# Recognition of Ribosomal Protein S7 by a Helical Minibinder

A histidine, set among arginines and aliphatic residues on one helix, marks this site on the target, 40S ribosomal protein S7 from Pentapetalae. Beside the helix lie strands rich in valine and isoleucine. All structures here are computed, and every statement about binding is a prediction from the modelled interface, not a measurement.

Target: MYTSRRKIQKDKDAEPSEFEETVAQALFDLENTNQELKSDLKDLFINSAVQIDVSGNRKAVVIHVPYRLRKAFRKIHLRLVRELEKKFSGKDVVLIATRRIVRPPKKGFCCAATPLPHTYCCA

Starting binder: SPPFSAAEKYRIAKRALDFASSPRARRKIFRILREIVEAASGEEGRRLRAEYEIVVRKNPELQ

Backbone model:
């Protein structure tokens, strides 16, 4: 299902797990069925998803979103979580932005982009 | 393979609290943090409880 795979992008050559594919499918379905979220989800994707056992009776779905998309996800955060919790009945859904993924800009250096106190930019 | 430790679960949920901006979303995550701490035991549970009490004091509106 090529279209649902556009909703998940793993780092390097990692393959999505079966659970991650389920979450990606849920995002794809929401984009196609929920008019309030359709335009907001059009260009969004996640990096990964995992399920954790919070307590003996409760589970949570943790979705890692790309840092560069954090504002877009935060804009729709409550609506997205509400719809995902409907699809994952009985589980809480939470979002986390992937902490910085630092690659040198095409034109710059990592040291120039990092406000280090002195000369320890490479340590 | 072993499941996530209580400390790993807490760290994950704490990051989710930092992401969430609305009071409703933050209260849900706050409840998740509390449940993780209450399920934890031993030295790990005591340490997580201490960290949780700090979060409670910093966010009184979420209680």
């Amino acid at each position: 299902m090529y279209t649902s795979r556009r909703k998940i992008q793993k780092d390097k050559d990692a393959e999505p797990s079966e659970f991650e594919e389920t979450v990606a499918q849920a995002l794809f379905d929401l984009e196609n069925t929920n008019q309030e979220l359709k335009s907001d989800l059009k260009d969004l994707f996640i990096n990964s998803a995992v399920q954790i056992d919070v307590s003996g009776n409760r589970k949570a779905v943790v979705i890692h979103v790309p840092y560069r998309l954090r504002k877009a996800f935060r804009k729709i955060h409550l609506r997205l979580v509400r719809e995902l919790e409907k699809k994952f009945s009985g589980k809480d859904v939470v979002l986390i932005a992937t902490r910085r993924i630092v690659r040198p800009p095409k034109k710059g250096f990592c040291c120039a982009a990092t406000p280090l106190p002195h000369t320890y930019c490479c340590a | 393979s072993p499941p996530f430790s209580a400390a790993e679960k807490y760290r994950i949920a704490k990051r989710a609290l930092d992401f969430a901006s609305s009071p409703r979303a933050r209260r849900k995550i706050f409840r998740i943090l509390r449940e993780i701490v209450e399920a934890a035991s031993g030295e790990e549970g005591r340490r997580l409880r201490a960290e949780y009490e700090i979060v409670v004091r910093k966010n009184p509106e979420l209680q």

The 63-residue binder meets the site mainly through its first two helices. Each design alters the baseline, meaning the best binder so far, and an edit is carried forward only if it improves the prediction.

## 1. F19->Q

The predicted outcome of F19->Q is no real change in binding. In the binder's first helix, phenylalanine touches target R70, F73, R74, H77 and L95 through A97. Glutamine keeps only I96 and A97, but hydrogen-bonds to the A97 backbone in place of binder R15. The contacts do not explain why so much packing is dispensable. F19 stays.

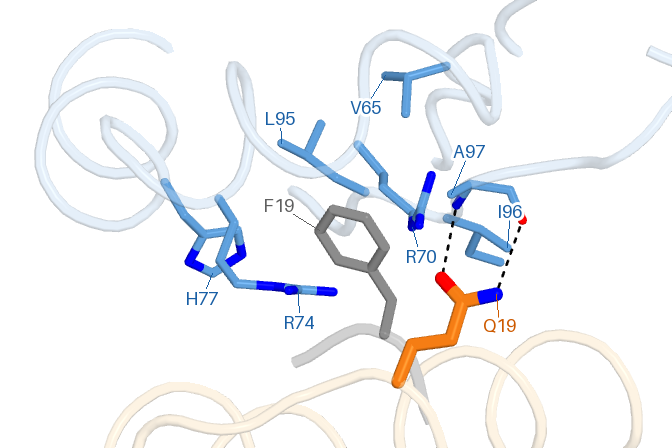
F19->Q near target R74, H77, I96 and A97, with the old side chain gray, the new one orange and target residues blue. Here and below, any dashes link polar atoms that lie close in one sampled model; the text goes by what most predictions agree on, which may be fewer bonds.

## 2. K28->M

According to the structural model, K28->M greatly decreases binding. This second-helix lysine forms a salt bridge with target E85, hydrogen-bonds to the backbone of target V93 and rests against target D92. Methionine, similar in length but uncharged, keeps only the D92 contact. Binder R24 takes up a bridge to E85 without rescuing the design, which suggests that the exact placement of the lysine's ammonium group matters.

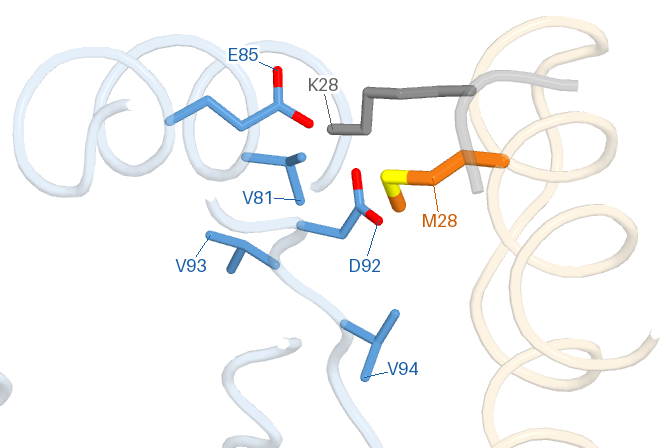
K28->M beside target E85, D92 and V93.

## 3. A39->K

A39->K is a probable wash in the model. The alanine, in the second helix, only grazes target V54, whereas lysine reaches target S55. The added contact appears to be worth little, and the baseline stands.

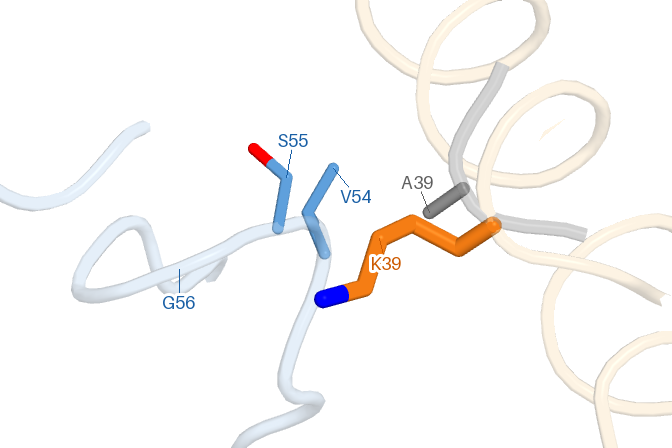
A39->K beside target V54, S55 and G56.

## 4. R15->H

The computed outcome of R15->H is a loss of binding. From the first helix, arginine lies against target I96 and hydrogen-bonds to the backbone of target A97. The shorter, stiffer histidine scarcely reaches either, so lost packing, the lost bond or both may be responsible.

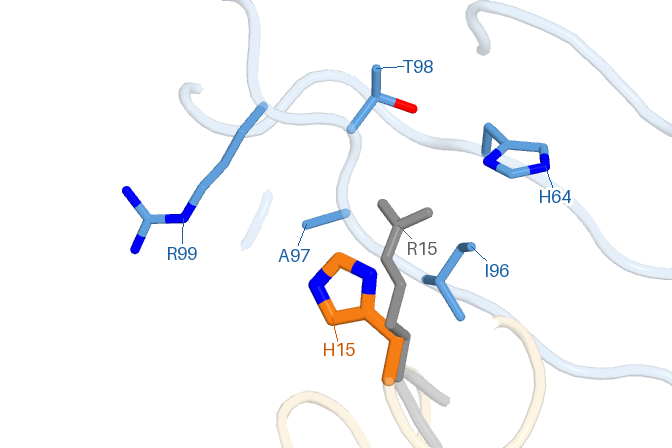
R15->H near target I96, A97 and T98.

## 5. S21->E

In the model, S21->E increases binding. Serine, in the loop between the first two helices, makes only glancing contact with target R74. Glutamate lies along that arginine and forms a salt bridge with it. Either reach or charge could account for the gain, since this edit supplies both. E21 enters the baseline.

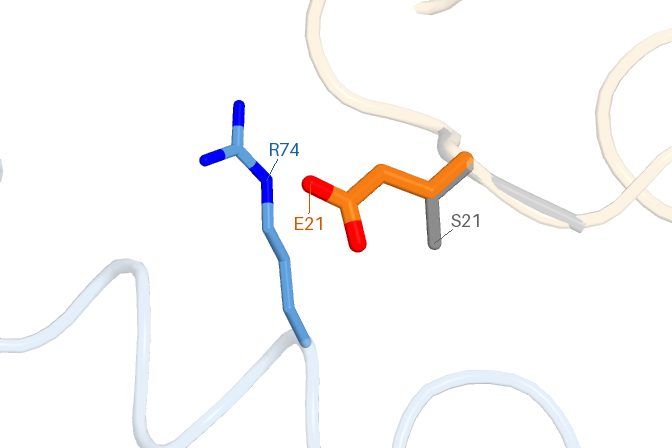
S21->E beside target R74.

## 6. I32->Y

I32->Y is a probable impairment, and the predicted loss is large. Isoleucine in the second helix sits against target V54 and D92. Tyrosine keeps both, adds target R58 and V94, and hydrogen-bonds to D92, while binder K9 loses its packing against target D53. The richer contacts do not explain the loss, though the ring may be too bulky for the helix to seat well on the strands.

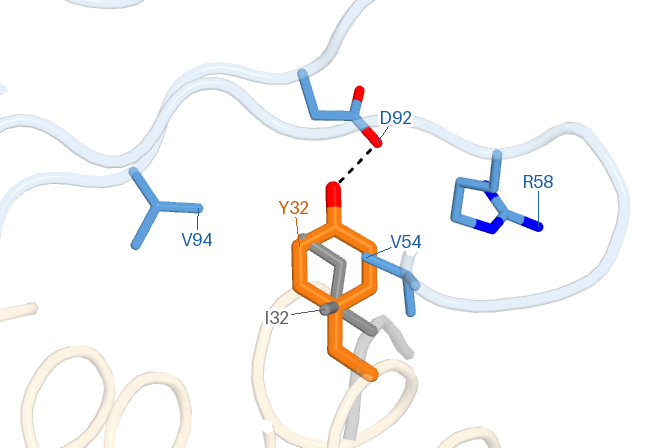
I32->Y among target V54, R58, D92 and V94.

## 7. A39->L

The expected outcome of A39->L is no appreciable change in binding. Where alanine brushes target V54, leucine extends to target S55, as lysine does. Neither a charged nor a nonpolar side chain seems to profit from meeting this serine.

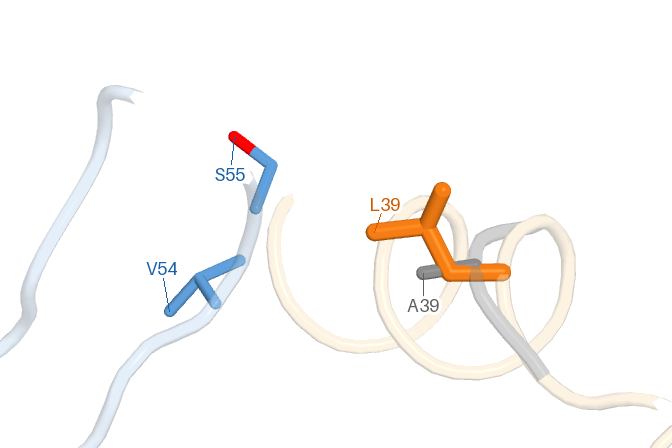
A39->L beside target V54 and S55.

## 8. F4->Y

According to the model, F4->Y leaves binding essentially unaffected. Phenylalanine, in the binder's N-terminal loop, covers target V50 and I52 in the current baseline. Tyrosine retains only I52, so an aromatic ring on that residue may suffice. F4 remains.

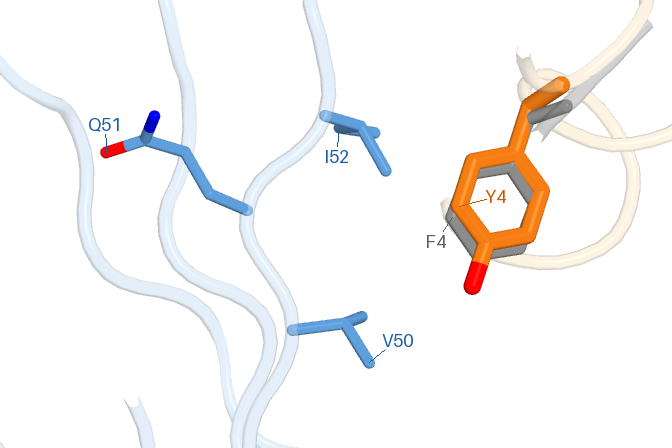
F4->Y near target V50, Q51 and I52.

## 9. A25->L

A25->L is a probable improvement in modelled binding. Alanine, early in the second helix, hardly reaches target H77 and L78. Leucine settles against both and also meets target V81, although binder F19 gives up its contact with target F73. Burial of this largely nonpolar patch on the target helix is the likely benefit. L25 joins E21 in the baseline.

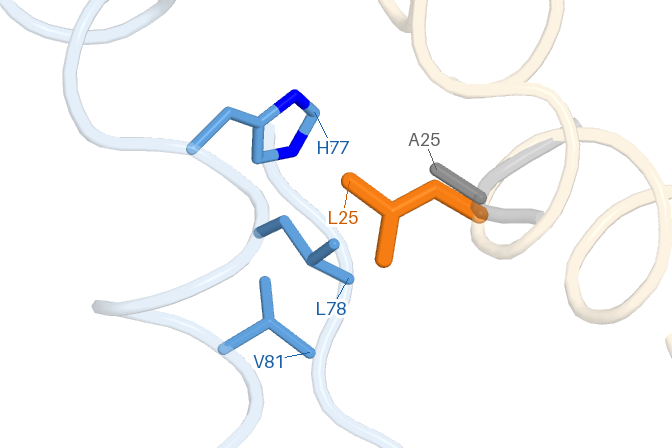
A25->L beside target H77, L78 and V81.

## 10. I36->V

The predicted outcome of I36->V is no real change in binding. Both side chains only skim target V54 from the second helix, so removing one carbon presumably costs little. Binder I12 picks up a contact with target I52, to no evident advantage.

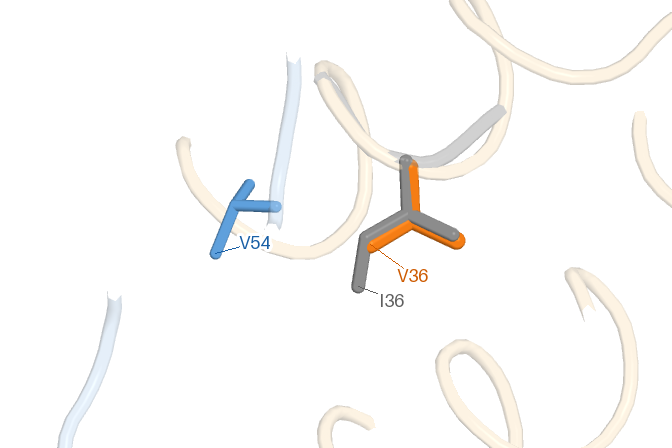
I36->V near target V54.

## 11. A20->F

The structural model indicates that A20->F decreases binding. This loop alanine lightly touches target H77, while phenylalanine lodges among target H77, V81, V94 and L95. Its neighbours adjust: binder F19 trades H77 for target F73, and the backbones of binder E21 and S22 hydrogen-bond to H77. The added contacts do not account for a loss, but accommodating the ring may strain the loop.

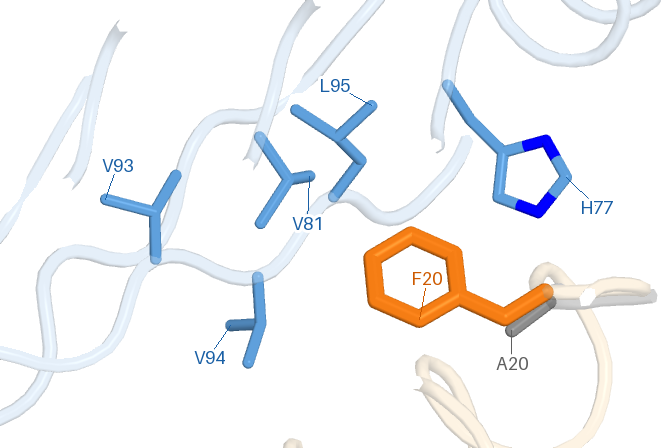
A20->F among target H77, V81, V94 and L95.

## 12. E21->K

E21->K comes out of the calculation as a probable wash. Lysine gives up the salt bridge and puts a positive charge near target R74, yet still lies against it. Tolerance of this reversal suggests that the gain over serine owes more to a long side chain alongside the arginine than to charge pairing. The baseline keeps E21.

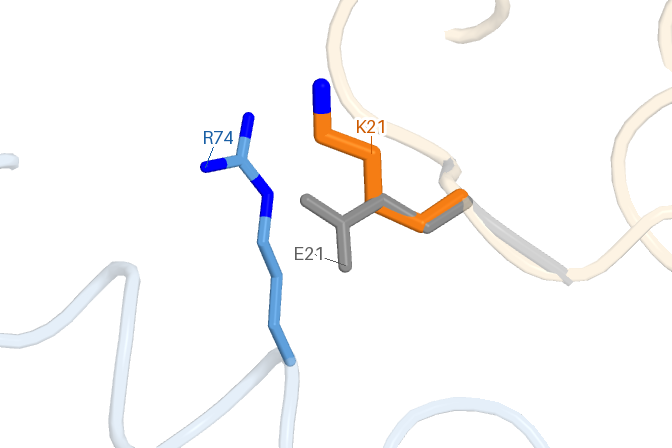
E21->K beside target R74.

## 13. R24->W

The computed outcome of R24->W is binding much as before. The second-helix arginine sits near the like charge of target R82. Tryptophan removes that pairing and leans on target L78, while binder I36 closes on target V54. These changes look favourable, and the contacts leave the lack of benefit unexplained.

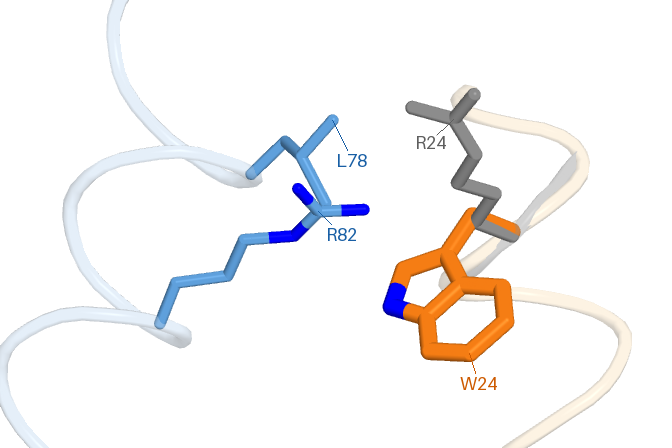
R24->W near target L78 and R82.

## 14. L25->F

According to the model, L25->F weakens binding. Phenylalanine meets the same target residues as leucine, H77, L78 and V81, and binder R24 and I36 gain contacts with target L78 and V54, respectively. Shape is the likelier cause: alanine seems too small for this patch, and a broad, flat ring less well matched than branched leucine.

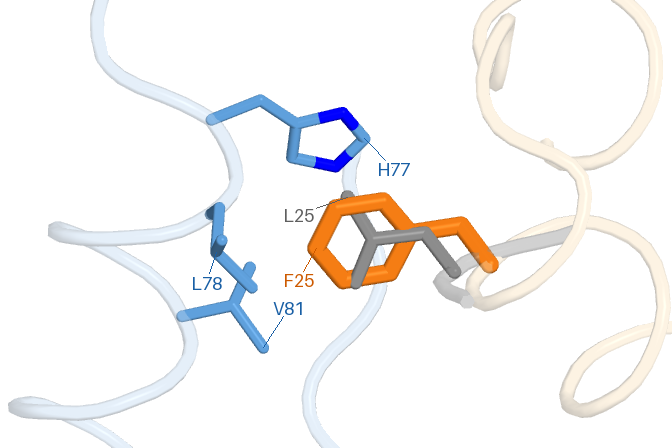
L25->F beside target H77, L78 and V81.

## 15. F4->Y

F4->Y, now on a baseline carrying L25, is again a probable wash in predicted binding. As before, tyrosine holds target I52 and lets go of target V50. Its hydroxyl makes no evident hydrogen bond to the target.

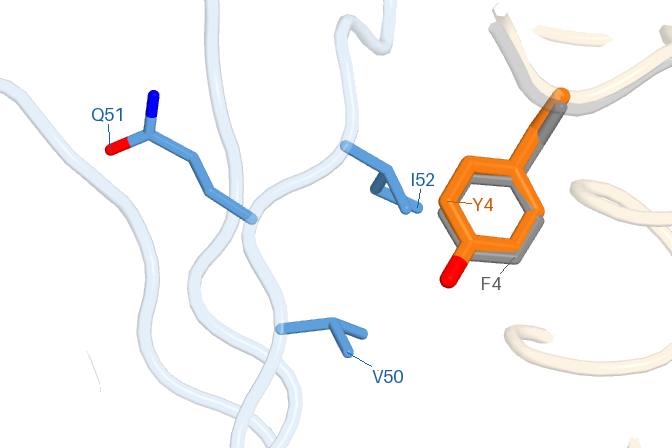
F4->Y beside target V50, Q51 and I52.

## 16. A39->L

The expected outcome of A39->L, with L25 present, is no real change in binding. Leucine again replaces a faint touch on target V54 with contact on target S55. Binder I12 gains target I52, binder F4 loses target V50, and a baseline salt bridge between binder R31 and target D92 opens. These shifts are apparently minor or offsetting.

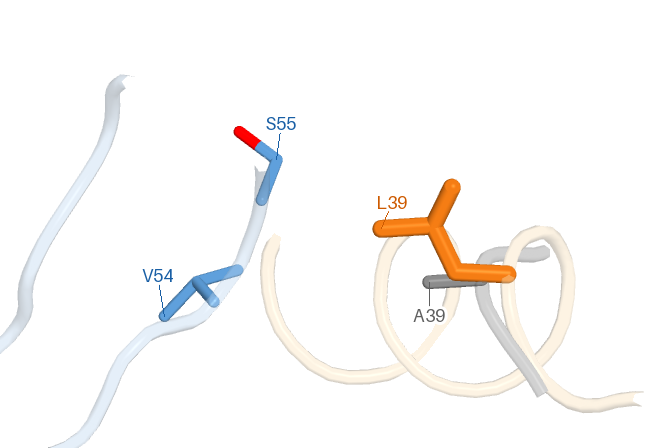
A39->L near target V54 and S55.

## 17. R15->Q

In the model, R15->Q leaves binding about the same. Glutamine loses the hydrogen bond to the backbone of target A97 but stays against target I96. Histidine gives up both and fares worse, so packing on I96 is probably the more valuable interaction. R15 is retained.

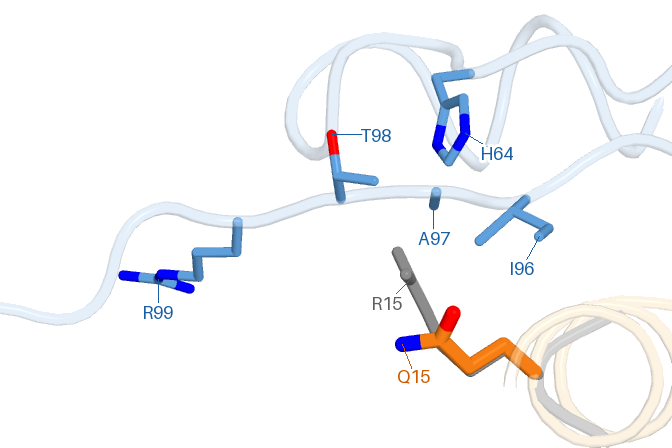
R15->Q near target I96, A97 and T98.

## 18. E35->L

E35->L is a probable wash by the model's estimate. This second-helix glutamate touches target V54, hydrogen-bonds to target S55 and pairs with target R58. Leucine rests on V54 and R58 without polar bonds. Binder I36 also gains V54, and binder R31 loses its bridge to target D92. Nonpolar contact may compensate, or the polar bonds may contribute little in competition with water.

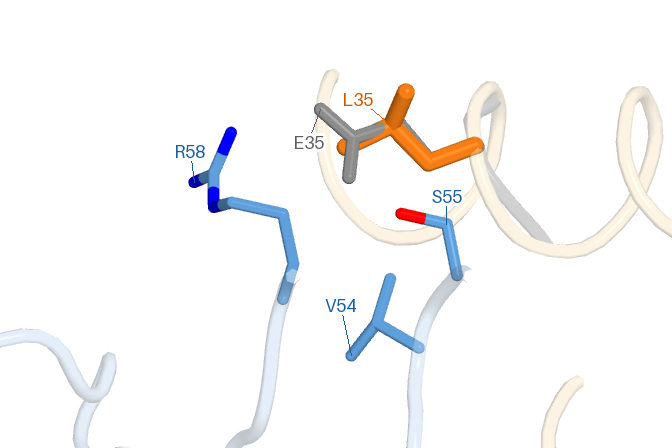
E35->L beside target V54, S55 and R58.

## 19. E53->R

The predicted outcome of E53->R is no meaningful change in binding. The position lies in the binder's third helix, where neither side chain makes lasting contact with the target, which probably explains the indifference to charge.

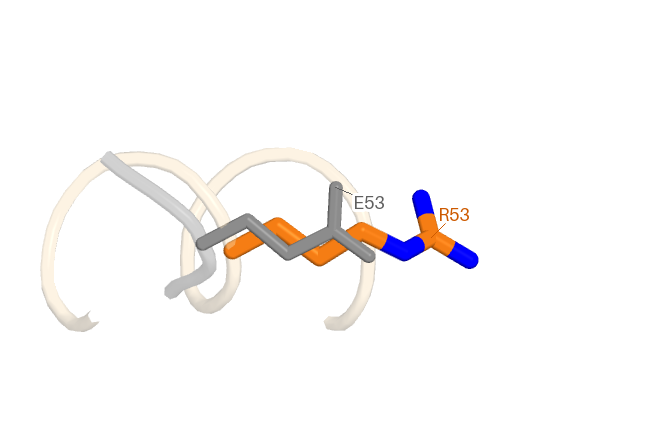
E53->R, with no target residue close enough to be drawn.

## What the target asks of a binder

The best design overall carries S21->E and A25->L. It is predicted to bind better than the starting binder, and its interface is modelled with confidence.

Final binder: SPPFSAAEKYRIAKRALDFAESPRLRRKIFRILREIVEAASGEEGRRLRAEYEIVVRKNPELQ

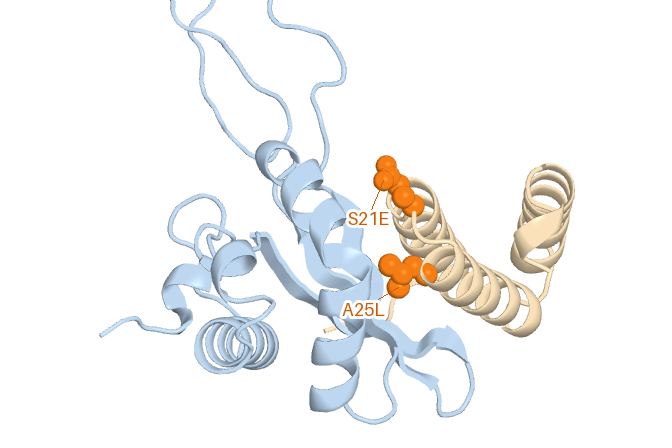
The final complex, with the target pale blue, the binder pale orange and the changed side chains, E21 and L25, as orange spheres.

The predictions most strongly favor keeping binder K28 and I32. The lysine links E85 on the target helix to the strand backbone at target V93, and the compact isoleucine fits against target V54 and D92. Methionine at the first position or tyrosine at the second brings a large predicted loss.

Along the target helix, the predictions favor leucine at binder position 25, against target H77, L78 and V81, and a long side chain of either charge at position 21, against target R74. Binder position 15 appears to need enough reach to lie on target I96. Binder positions 4, 19, 24, 35, 36, 39 and 53 accept the replacements tried without benefit.

The edits to avoid, on these predictions, are those that remove the ammonium group at binder position 28, withdraw position 15 from the target, or put aromatic rings at positions 20, 25 or 32. At this site, the fit of a side chain appears to matter more than the number of residues it touches.